User: What chemical problem does this site on the FBD domain-containing protein from Solanoideae pose for a nanobody?

Target: MILIIVFSSKLLSARIVPNGQPSTLNCLWHLYLDVNFSKMGQISNVLQLIESSPNLRKLRISVHHHGTSDNAEAILKYLDTPSCLEQPLDKLEHVAINSFSSSKTELLFVKLLLSHTPSLLKMCIDQLADIDVDIALELMRFPRASPRAELFYSRITL

Starting nanobody: QVQLVESGGGSVQAGGSLRLSCAASGNTSSIKVLGWFRQAPGKEREGVAALSSSGDSTYYADSVKGRFTVSLDNAKNTVYLQMNSLKPEDTALYYCAAMALRRSRTTGRLELVEYWGQGTQVTVSA

Co-folded model of the target and the binder:
């Protein structure tokens, strides 16, 4: 059975597990999220949702750029914390990130995913701005848990 | 398509030097990034040194700064890694890698796509 769930940025601001008890979403194979990486609560909810989905095979993130921003330094410190994603995502094979802006938080999130996805086959990163060779170099050098992973970095066509 | 072929690996004692070469062939004008990566047994692949094909940007891992030098010979389409003051910790399989522009057949978009060599072994004995 394939289950596809789409969460808006509004739903990601609400607690998915309101009583604080962890739950395992064994039926989630495909997850499609709209995430604002300037919001600590949305980032933490994404990571909690992904970690609670042990059978996840496909992750698609559309980066949302509107609204107020939380403290970027605090978000970066949180993402650099070992406990923010403790378990590897053993079945995740495909990641797509759309509307990428190459912010430090977005890059650190990509780095975190690459190091925790041992079965990853393909990561596609699409951005609005022109391809930036320095960003491409940075993405390429991130450590990868999957030696088979292929990275694609492109510009969204207007 | 781009093909990458490494050479120059081998065994050396600590303190020694090696020079790795990576010859690029095929659609080499599409290459925007070239570099060297390494993978030690039981560890993840890590970036060692890289440069943009224009020469405007370079990268060195902190562990190799001052000891390794990456360079590009545009006439030969060859990237080099000069490795000096080698340590046992430098023992790894060294890969040449590039990102090159192509137009996707499916979407028509310009994308940077990765190309990897087969790797060349470097072994540094104490």
């Amino acid at each position: 059975m394939i289950l596809i769930i789409v969460f808006s940025s509004k739903l990601l601001s609400a607690r998915i597990v309101p009583n604080g008890q962890p739950s395992t979403l064994n039926c989630l194979w495909h997850l499609y999220l709209d995430v604002n990486f300037s919001k600590m609560g949305q980032i933490s909810n994404v990571l909690q949702l992904i970690e609670s989905s042990p059978n996840l095979r496909k992750l698609r993130i559309s980066v949302h750029h509107h609204g107020t921003s939380d403290n970027a330094e605090a978000i970066l410190k949180y993402l650099d914390t070992p406990s923010c994603l403790e378990q590897p995502l053993d079945k995740l094979e495909h990641v797509a990130i759309n509307s990428f802006s190459s912010s430090k938080t977005e890059l650190l999130f990509v780095k975190l995913l690459l190091s925790h996805t041992p079965s990853l086959l393909k990561m596609c990163i699409d951005q609005l701005a022109d391809i930036d060779v320095d960003i491409a170099l940075e993405l390429m050098r991130f450590p990868r848990a999957s030696p088979r992973a292929e990275l694609f970095y492109s510009r969204i066509t207007l | 398509q781009v093909q990458l072929v490494e050479s120059g690996g081998g065994s050396v004692q600590a303190g020694g030097s090696l020079r790795l070469s990576c010859a690029a062939s095929g659609n080499t004008s599409s290459i925007k990034v070239l570099g060297w990566f390494r993978q030690a047994p039981g560890k993840e692949r890590e970036g060692v040194a890289a440069l943009s094909s224009s020469g405007d940007s370079t990268y060195y891992a902190d562990s190799v700064k001052g000891r390794f030098t990456v360079s590009l010979d545009n006439a030969k389409n060859t990237v080099y890694l000069q490795m000096n003051s080698l340590k046992p910790e430098d023992t790894a399989l060294y890969y040449c890698a590039a990102m090159a522009l192509r137009r996707s057949r499916t979407t028509g978009r310009l994308e940077l796509v990765e190309y990897w060599g087969q790797g060349t072994q470097v072994t540094v004995s104490a």

Expert: The binder must cover a greasy helix face, pair with a strand edge and accommodate nearby charges. With each chain numbered sequentially, binder V33, F37 and M99 meet the target helix around L137 and M140. CDR3 follows the target strand from L151 to S154, while binder R109 and E114 form salt bridges with target D126 and R144. All structures and outcomes here are computed predictions, with no binding measured.

User: Taking that as the template, is L110D/E114A in CDR3 expected to let the binder engage the target more strongly?

Expert: No, far less strongly, the prediction says. Binder L110 only grazes the target, but E114 holds target R144 and hydrogen-bonds to the L151 backbone, which alanine's side chain cannot do. The variant has no reliable modelled placement, so neither mutation can be singled out.

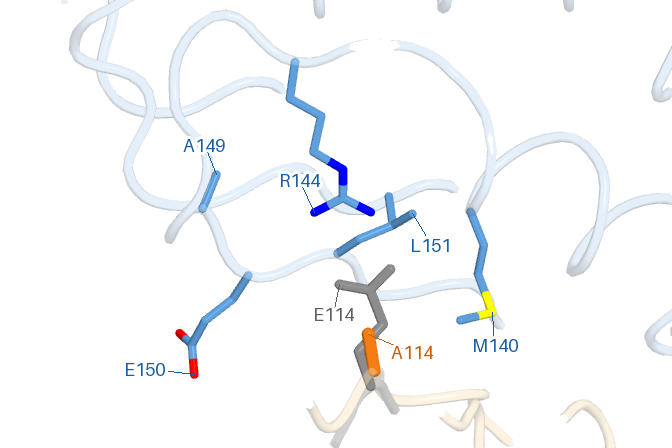
E114A near target R144 and L151, with the old side chain gray, the new one orange and target residues blue. The close-ups each come from a single predicted structure, whose polar contacts are dashed; the description keeps to bonds found in a majority of the models.

User: What verdict would you give E111T/E114D?

Expert: Unfavourable; predicted binding goes down. Binder T111 extends its contact from target S154 to F152 and Y153, and the shorter D114 keeps glutamate's links to R144 and L151. These contacts don't explain the drop.

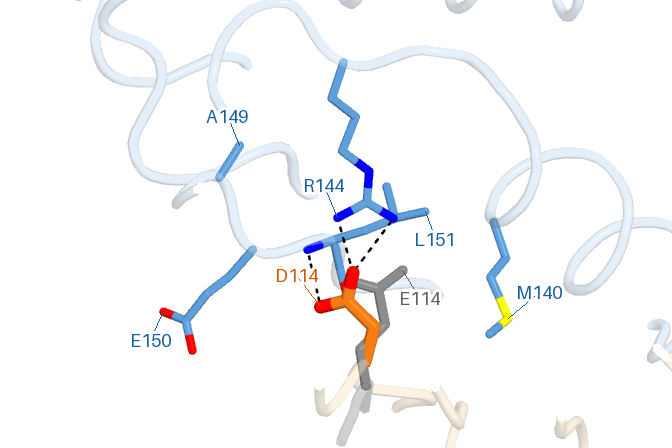
E114D beside target R144 and L151.

User: After R109N, also in CDR3, how well is it predicted to bind?

Expert: Probably far better than before, and this becomes the template. Binder 109 gives up its salt bridge with target D126, stays against I156, and adds contact with R155 and a hydrogen bond to the T157 backbone. A compact amide may suit the strand's end better than a long, flexible cation.

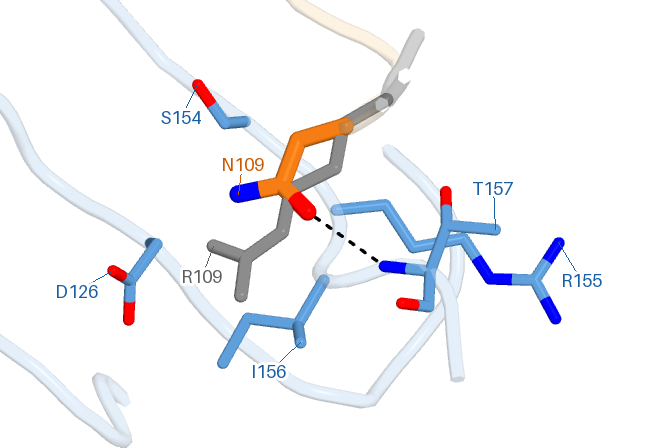
R109N among target D126, R155, I156 and T157.

User: With E114D alone, would predicted binding be weaker than the new template's, or stronger?

Expert: Most likely weaker, by prediction, so glutamate stays. Aspartate retains the salt bridge to target R144 and adds contact with L151, including a hydrogen bond to its backbone. Nothing there accounts for the loss.

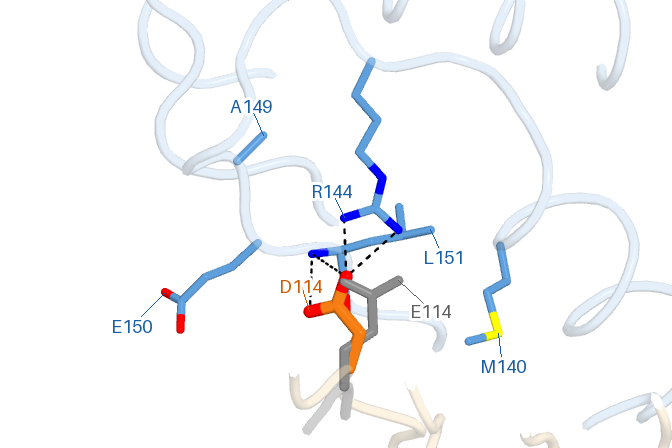
E114D with target M140, R144 and L151.

User: I'm deciding whether to order V113M/E114N. Is it better or worse?

Expert: Far worse; expected binding drops steeply. Binder M113 touches target E150 as well as F152, and N114 hydrogen-bonds to the L151 backbone. However, the neutral amide loses the salt bridge to R144, a plausible cost that cannot be separated from the methionine's effect.

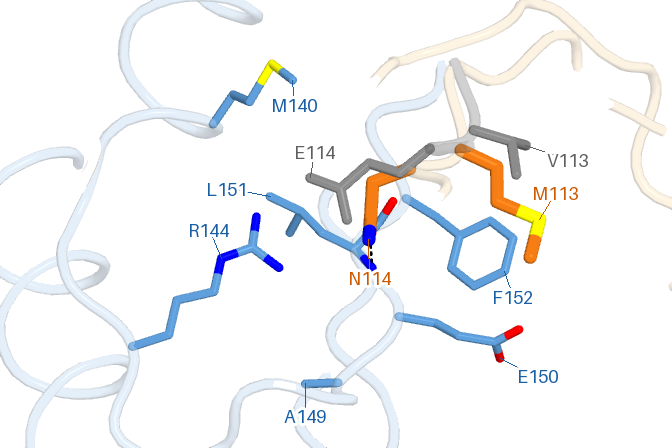
V113M/E114N near target R144, E150, L151 and F152.

User: Will S52G in CDR2 strengthen the modelled engagement?

Expert: No, it is predicted to bind about as strongly, and serine stays. Both residues merely brush target V133, suggesting that the hydroxyl contributes little.

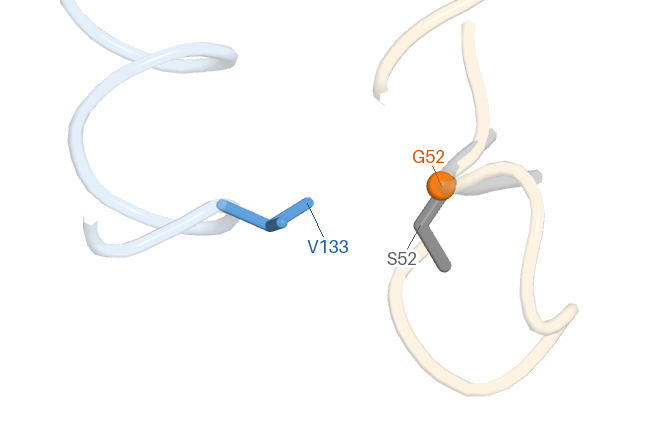
S52G beside target V133.

User: What is your verdict on V33I/S52V, in CDR1 and CDR2?

Expert: Favourable; computed binding goes up, and both enter the template. Binder I33 reaches beyond target L137 to V133 and A136, while V52 settles against V133. Binder Y59 gains a hydrogen bond to R141, though S57 loses one to D134. Fuller nonpolar coverage of the helix probably helps, but the credit belongs to the pair.

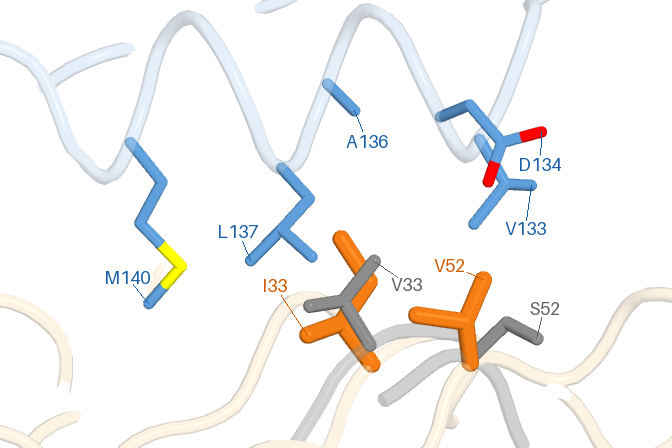
V33I/S52V against target V133, A136 and L137.

User: How well is it expected to bind after Y59F in CDR2?

Expert: Probably about as well as before, so tyrosine remains. Phenylalanine loses the hydrogen bond to target R141 but still lies against L137 and R141. The hydroxyl appears dispensable when the ring is kept.

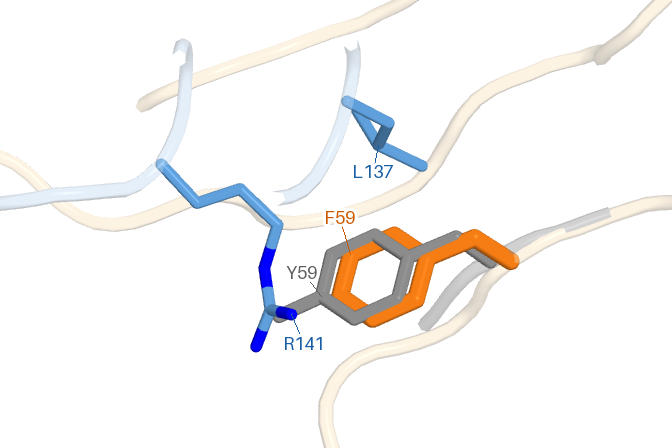
Y59F next to target L137 and R141.

User: Would E111G in CDR3 make predicted binding weaker or stronger?

Expert: Most likely stronger, as modelled, and it joins the template. Binder E111 rests on target S154, whereas glycine scarcely meets the strand. Binder S104 now contacts F152, while V113 eases away from it. Removing the side chain may let the loop settle more comfortably.

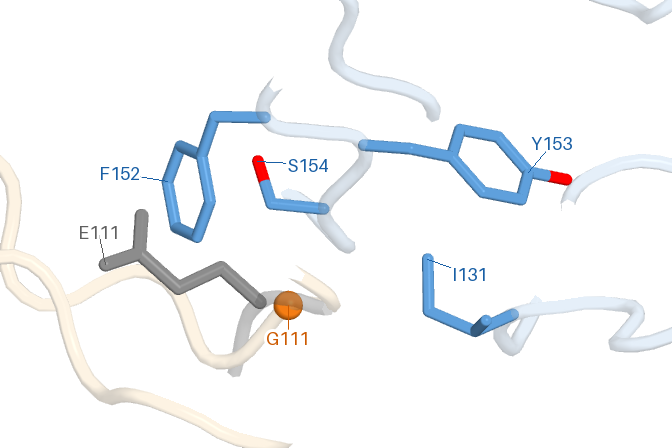
E111G alongside target F152, Y153 and S154.

User: Is M99I/L112M, both in CDR3, a better or worse one to order?

Expert: Much worse, by prediction. Binder I99 adds target L137 to its contacts with A136 and M140. M112 adds V133 while keeping I131 and the backbone bond to Y153. Yet binder K32 loses V133, I33 loses A136, and R45 loses its bond to the P147 backbone. The new shapes may displace their neighbours.

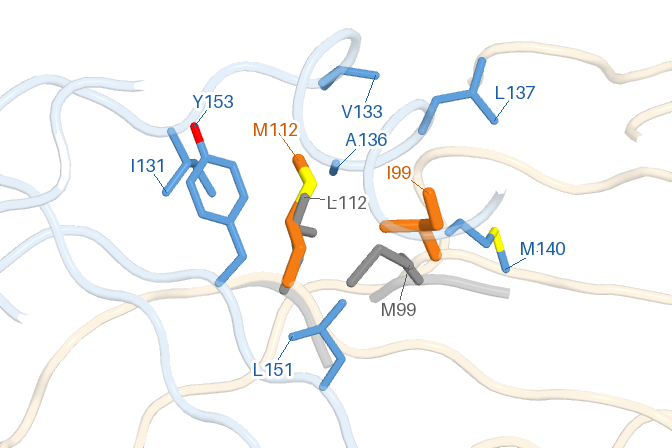
M99I/L112M among target I131, V133, A136, L137 and M140.

User: Is V113H/E114D predicted to make it engage more strongly?

Expert: Yes, more strongly in the model, and both are carried forward. Where valine only skims the strand, binder H113 lies against target F152 and hydrogen-bonds to E150. D114 leaves M140 but keeps R144 and the backbone pairing with L151, adding E150 contact and further hydrogen bonding to L151. Since E114D alone fares worse in an earlier template, histidine may supply the gain, or aspartate may depend on its surroundings.

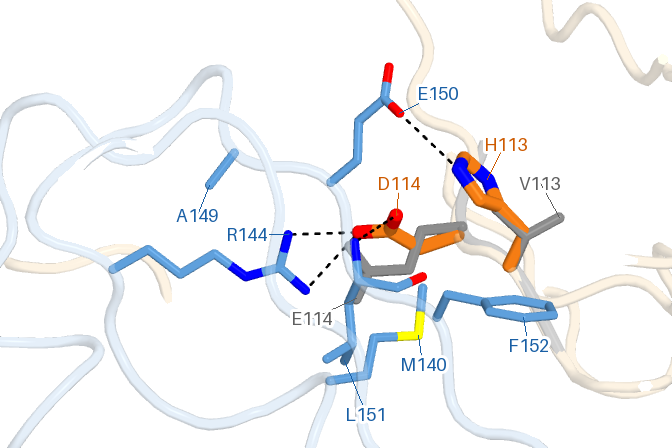
V113H/E114D with target R144, E150, L151 and F152.

User: And the verdict on L110S/G111E?

Expert: Very unfavourable; predicted binding falls sharply. Binder 110 loses its backbone hydrogen bond with target R155. The restored E111 meets S154 again, and binder S104 loses F152. This fits the earlier preference for glycine, although serine may also loosen the strand pairing.

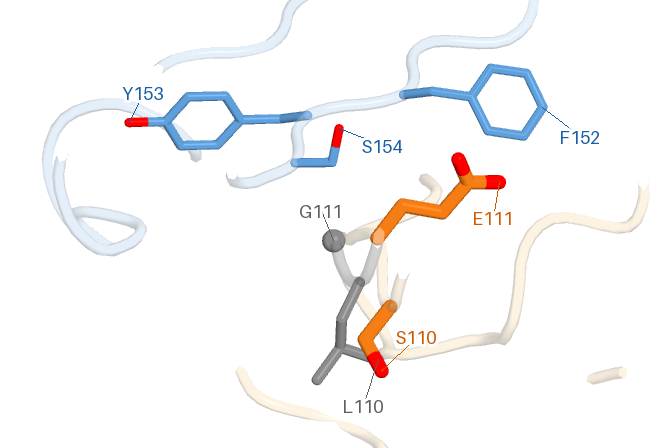
L110S/G111E near target F152, Y153 and S154.

User: After N109S/L112Y, how well is it predicted to bind?

Expert: Probably less well than before. Binder N109 hydrogen-bonds to target S154 and the T157 backbone, and the shorter serine loses both. Y112 spreads from I131 onto V133, A136 and Y153, but binder M99 loses A136 and H113 its bond to E150. The wider aromatic contact apparently fails to compensate.

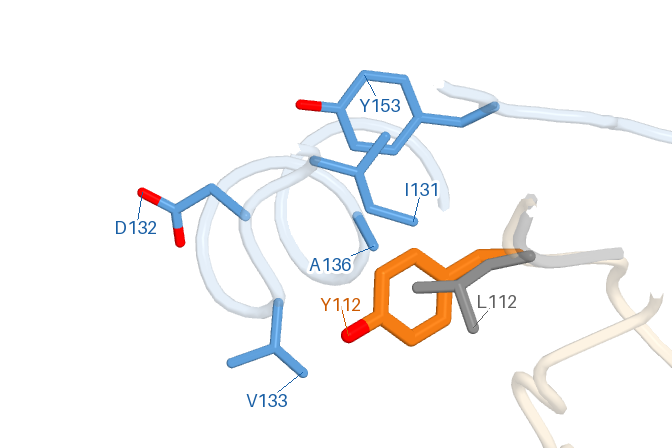
L112Y among target I131, V133, A136 and Y153.

User: Would computed binding be weaker or stronger with H113Y/D114F?

Expert: Most likely far weaker, according to the prediction. Binder Y113 stays against target E150 and F152 without the hydrogen bond. F114 contacts a hydrophobic patch including A136, L139 and M140, but forfeits the R144 salt bridge, while binder V52 loses V133. Bulk may be a poor substitute for these polar partnerships.

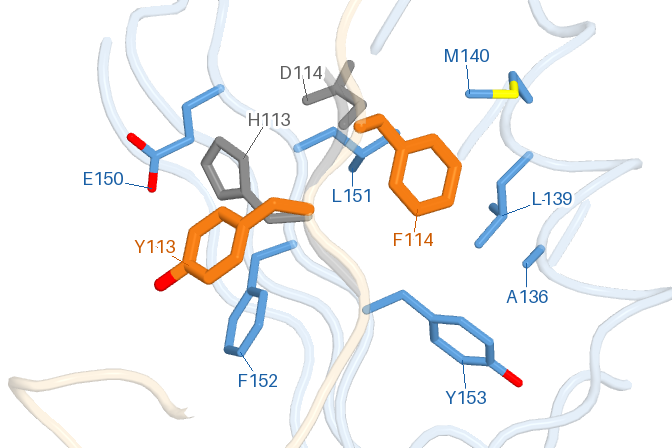
H113Y/D114F near target M140, E150, L151 and F152.

User: Should I order L110F/D114A over the template?

Expert: No, its expected binding is far worse. Binder F110 loses the backbone bond to target R155, and neighbouring G108 and N109 lose bonds to T157 and S154. A114 keeps only its backbone pairing with L151, leaving R144 without its acid. Both ends of the paired stretch seem to loosen.

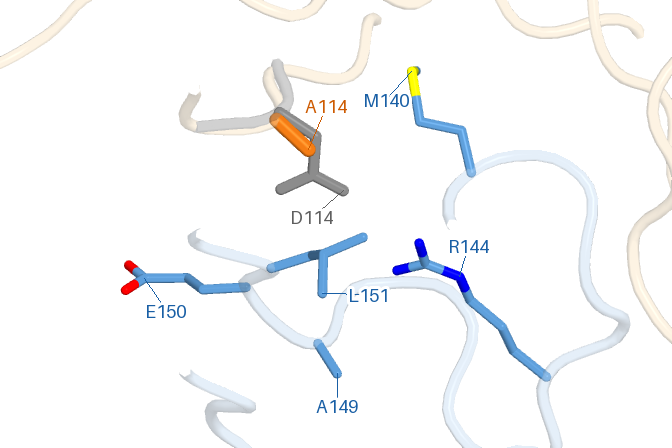
D114A beside target R144, E150 and L151.

User: Is M99L/N109Q expected to give a stronger hold?

Expert: No, a much weaker one is predicted. Binder L99 keeps target A136 and M140 but no longer reaches L151. Q109 bonds to the R155 backbone in place of asparagine's links to S154 and T157, and binder G108 also loses T157. These conservative swaps suggest that exact reach matters at one or both positions.

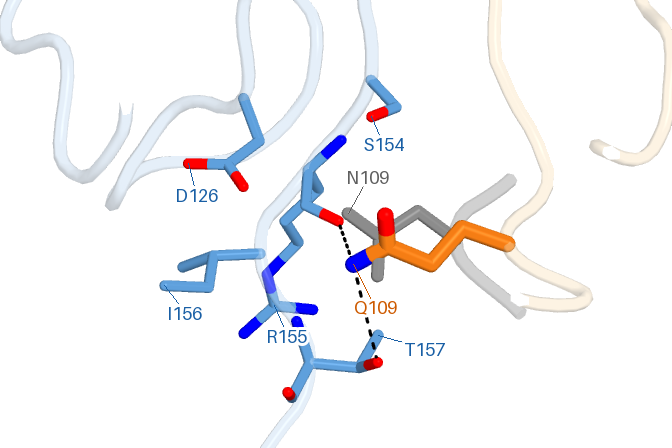
N109Q near target S154, R155, I156 and T157.

User: What verdict does A97L get, at the base of CDR3?

Expert: Strongly unfavourable; modelled binding plunges. Alanine hardly reaches target M140, whereas leucine presses against it. Binder framework residues E44 and R45 take up new contacts, and Y59 loses its bond to R141. Y59F suggests that this bond is expendable, so a likelier cause is extra bulk shifting how the binder sits.

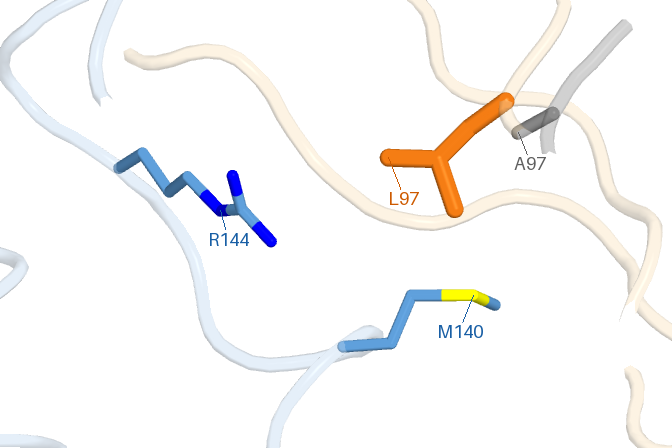
A97L near target M140 and R144.

User: How well is it expected to bind after S54V/H113K, in CDR2 and CDR3?

Expert: Probably about as well as before, so neither is kept. Binder 54 goes from grazing target V133 to having no lasting contact. K113 replaces histidine's hydrogen bond to E150 with a salt bridge but loses F152, perhaps an even trade.

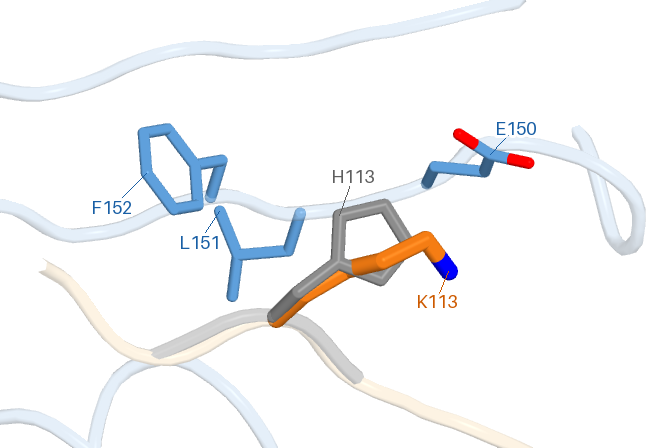
H113K beside target E150, L151 and F152.

User: Which design comes out best overall?

Expert: The one carrying V33I/S52V/R109N/E111G/V113H/E114D. It is predicted to bind far better than the start, with a confidently modelled interface.

Final nanobody: QVQLVESGGGSVQAGGSLRLSCAASGNTSSIKILGWFRQAPGKEREGVAALVSSGDSTYYADSVKGRFTVSLDNAKNTVYLQMNSLKPEDTALYYCAAMALRRSRTTGNLGLHDYWGQGTQVTVSA

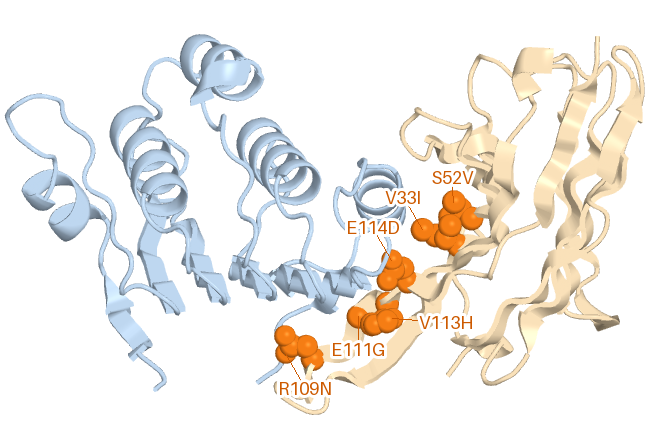
The whole final complex, with the target pale blue, the binder pale orange and side chains that differ from the start as orange spheres.

User: So what does this target want from a binder?

Expert: The predictions favor well-fitted nonpolar cover for the target helix from V133 to R141: binder I33 and V52 together, F37, M99, and an aromatic ring at 59. Along the target strand, they favor backbone pairing through binder 110, 112 and 114, with leucine retained at 110 and 112 and glycine at 111. Polar side chains flank that stretch: asparagine at 109 for target S154 and T157, histidine or perhaps lysine at 113 for E150, and an acid at 114 for R144, with aspartate favored only alongside H113.

They argue against bulk at binder 97 and against disturbing the pairing with target R155. Every variant lacking the acid at 114 fares far worse, though each also carries another mutation. Avoid adding contacts for their own sake, since several variants touch more of the target yet are predicted to bind less well.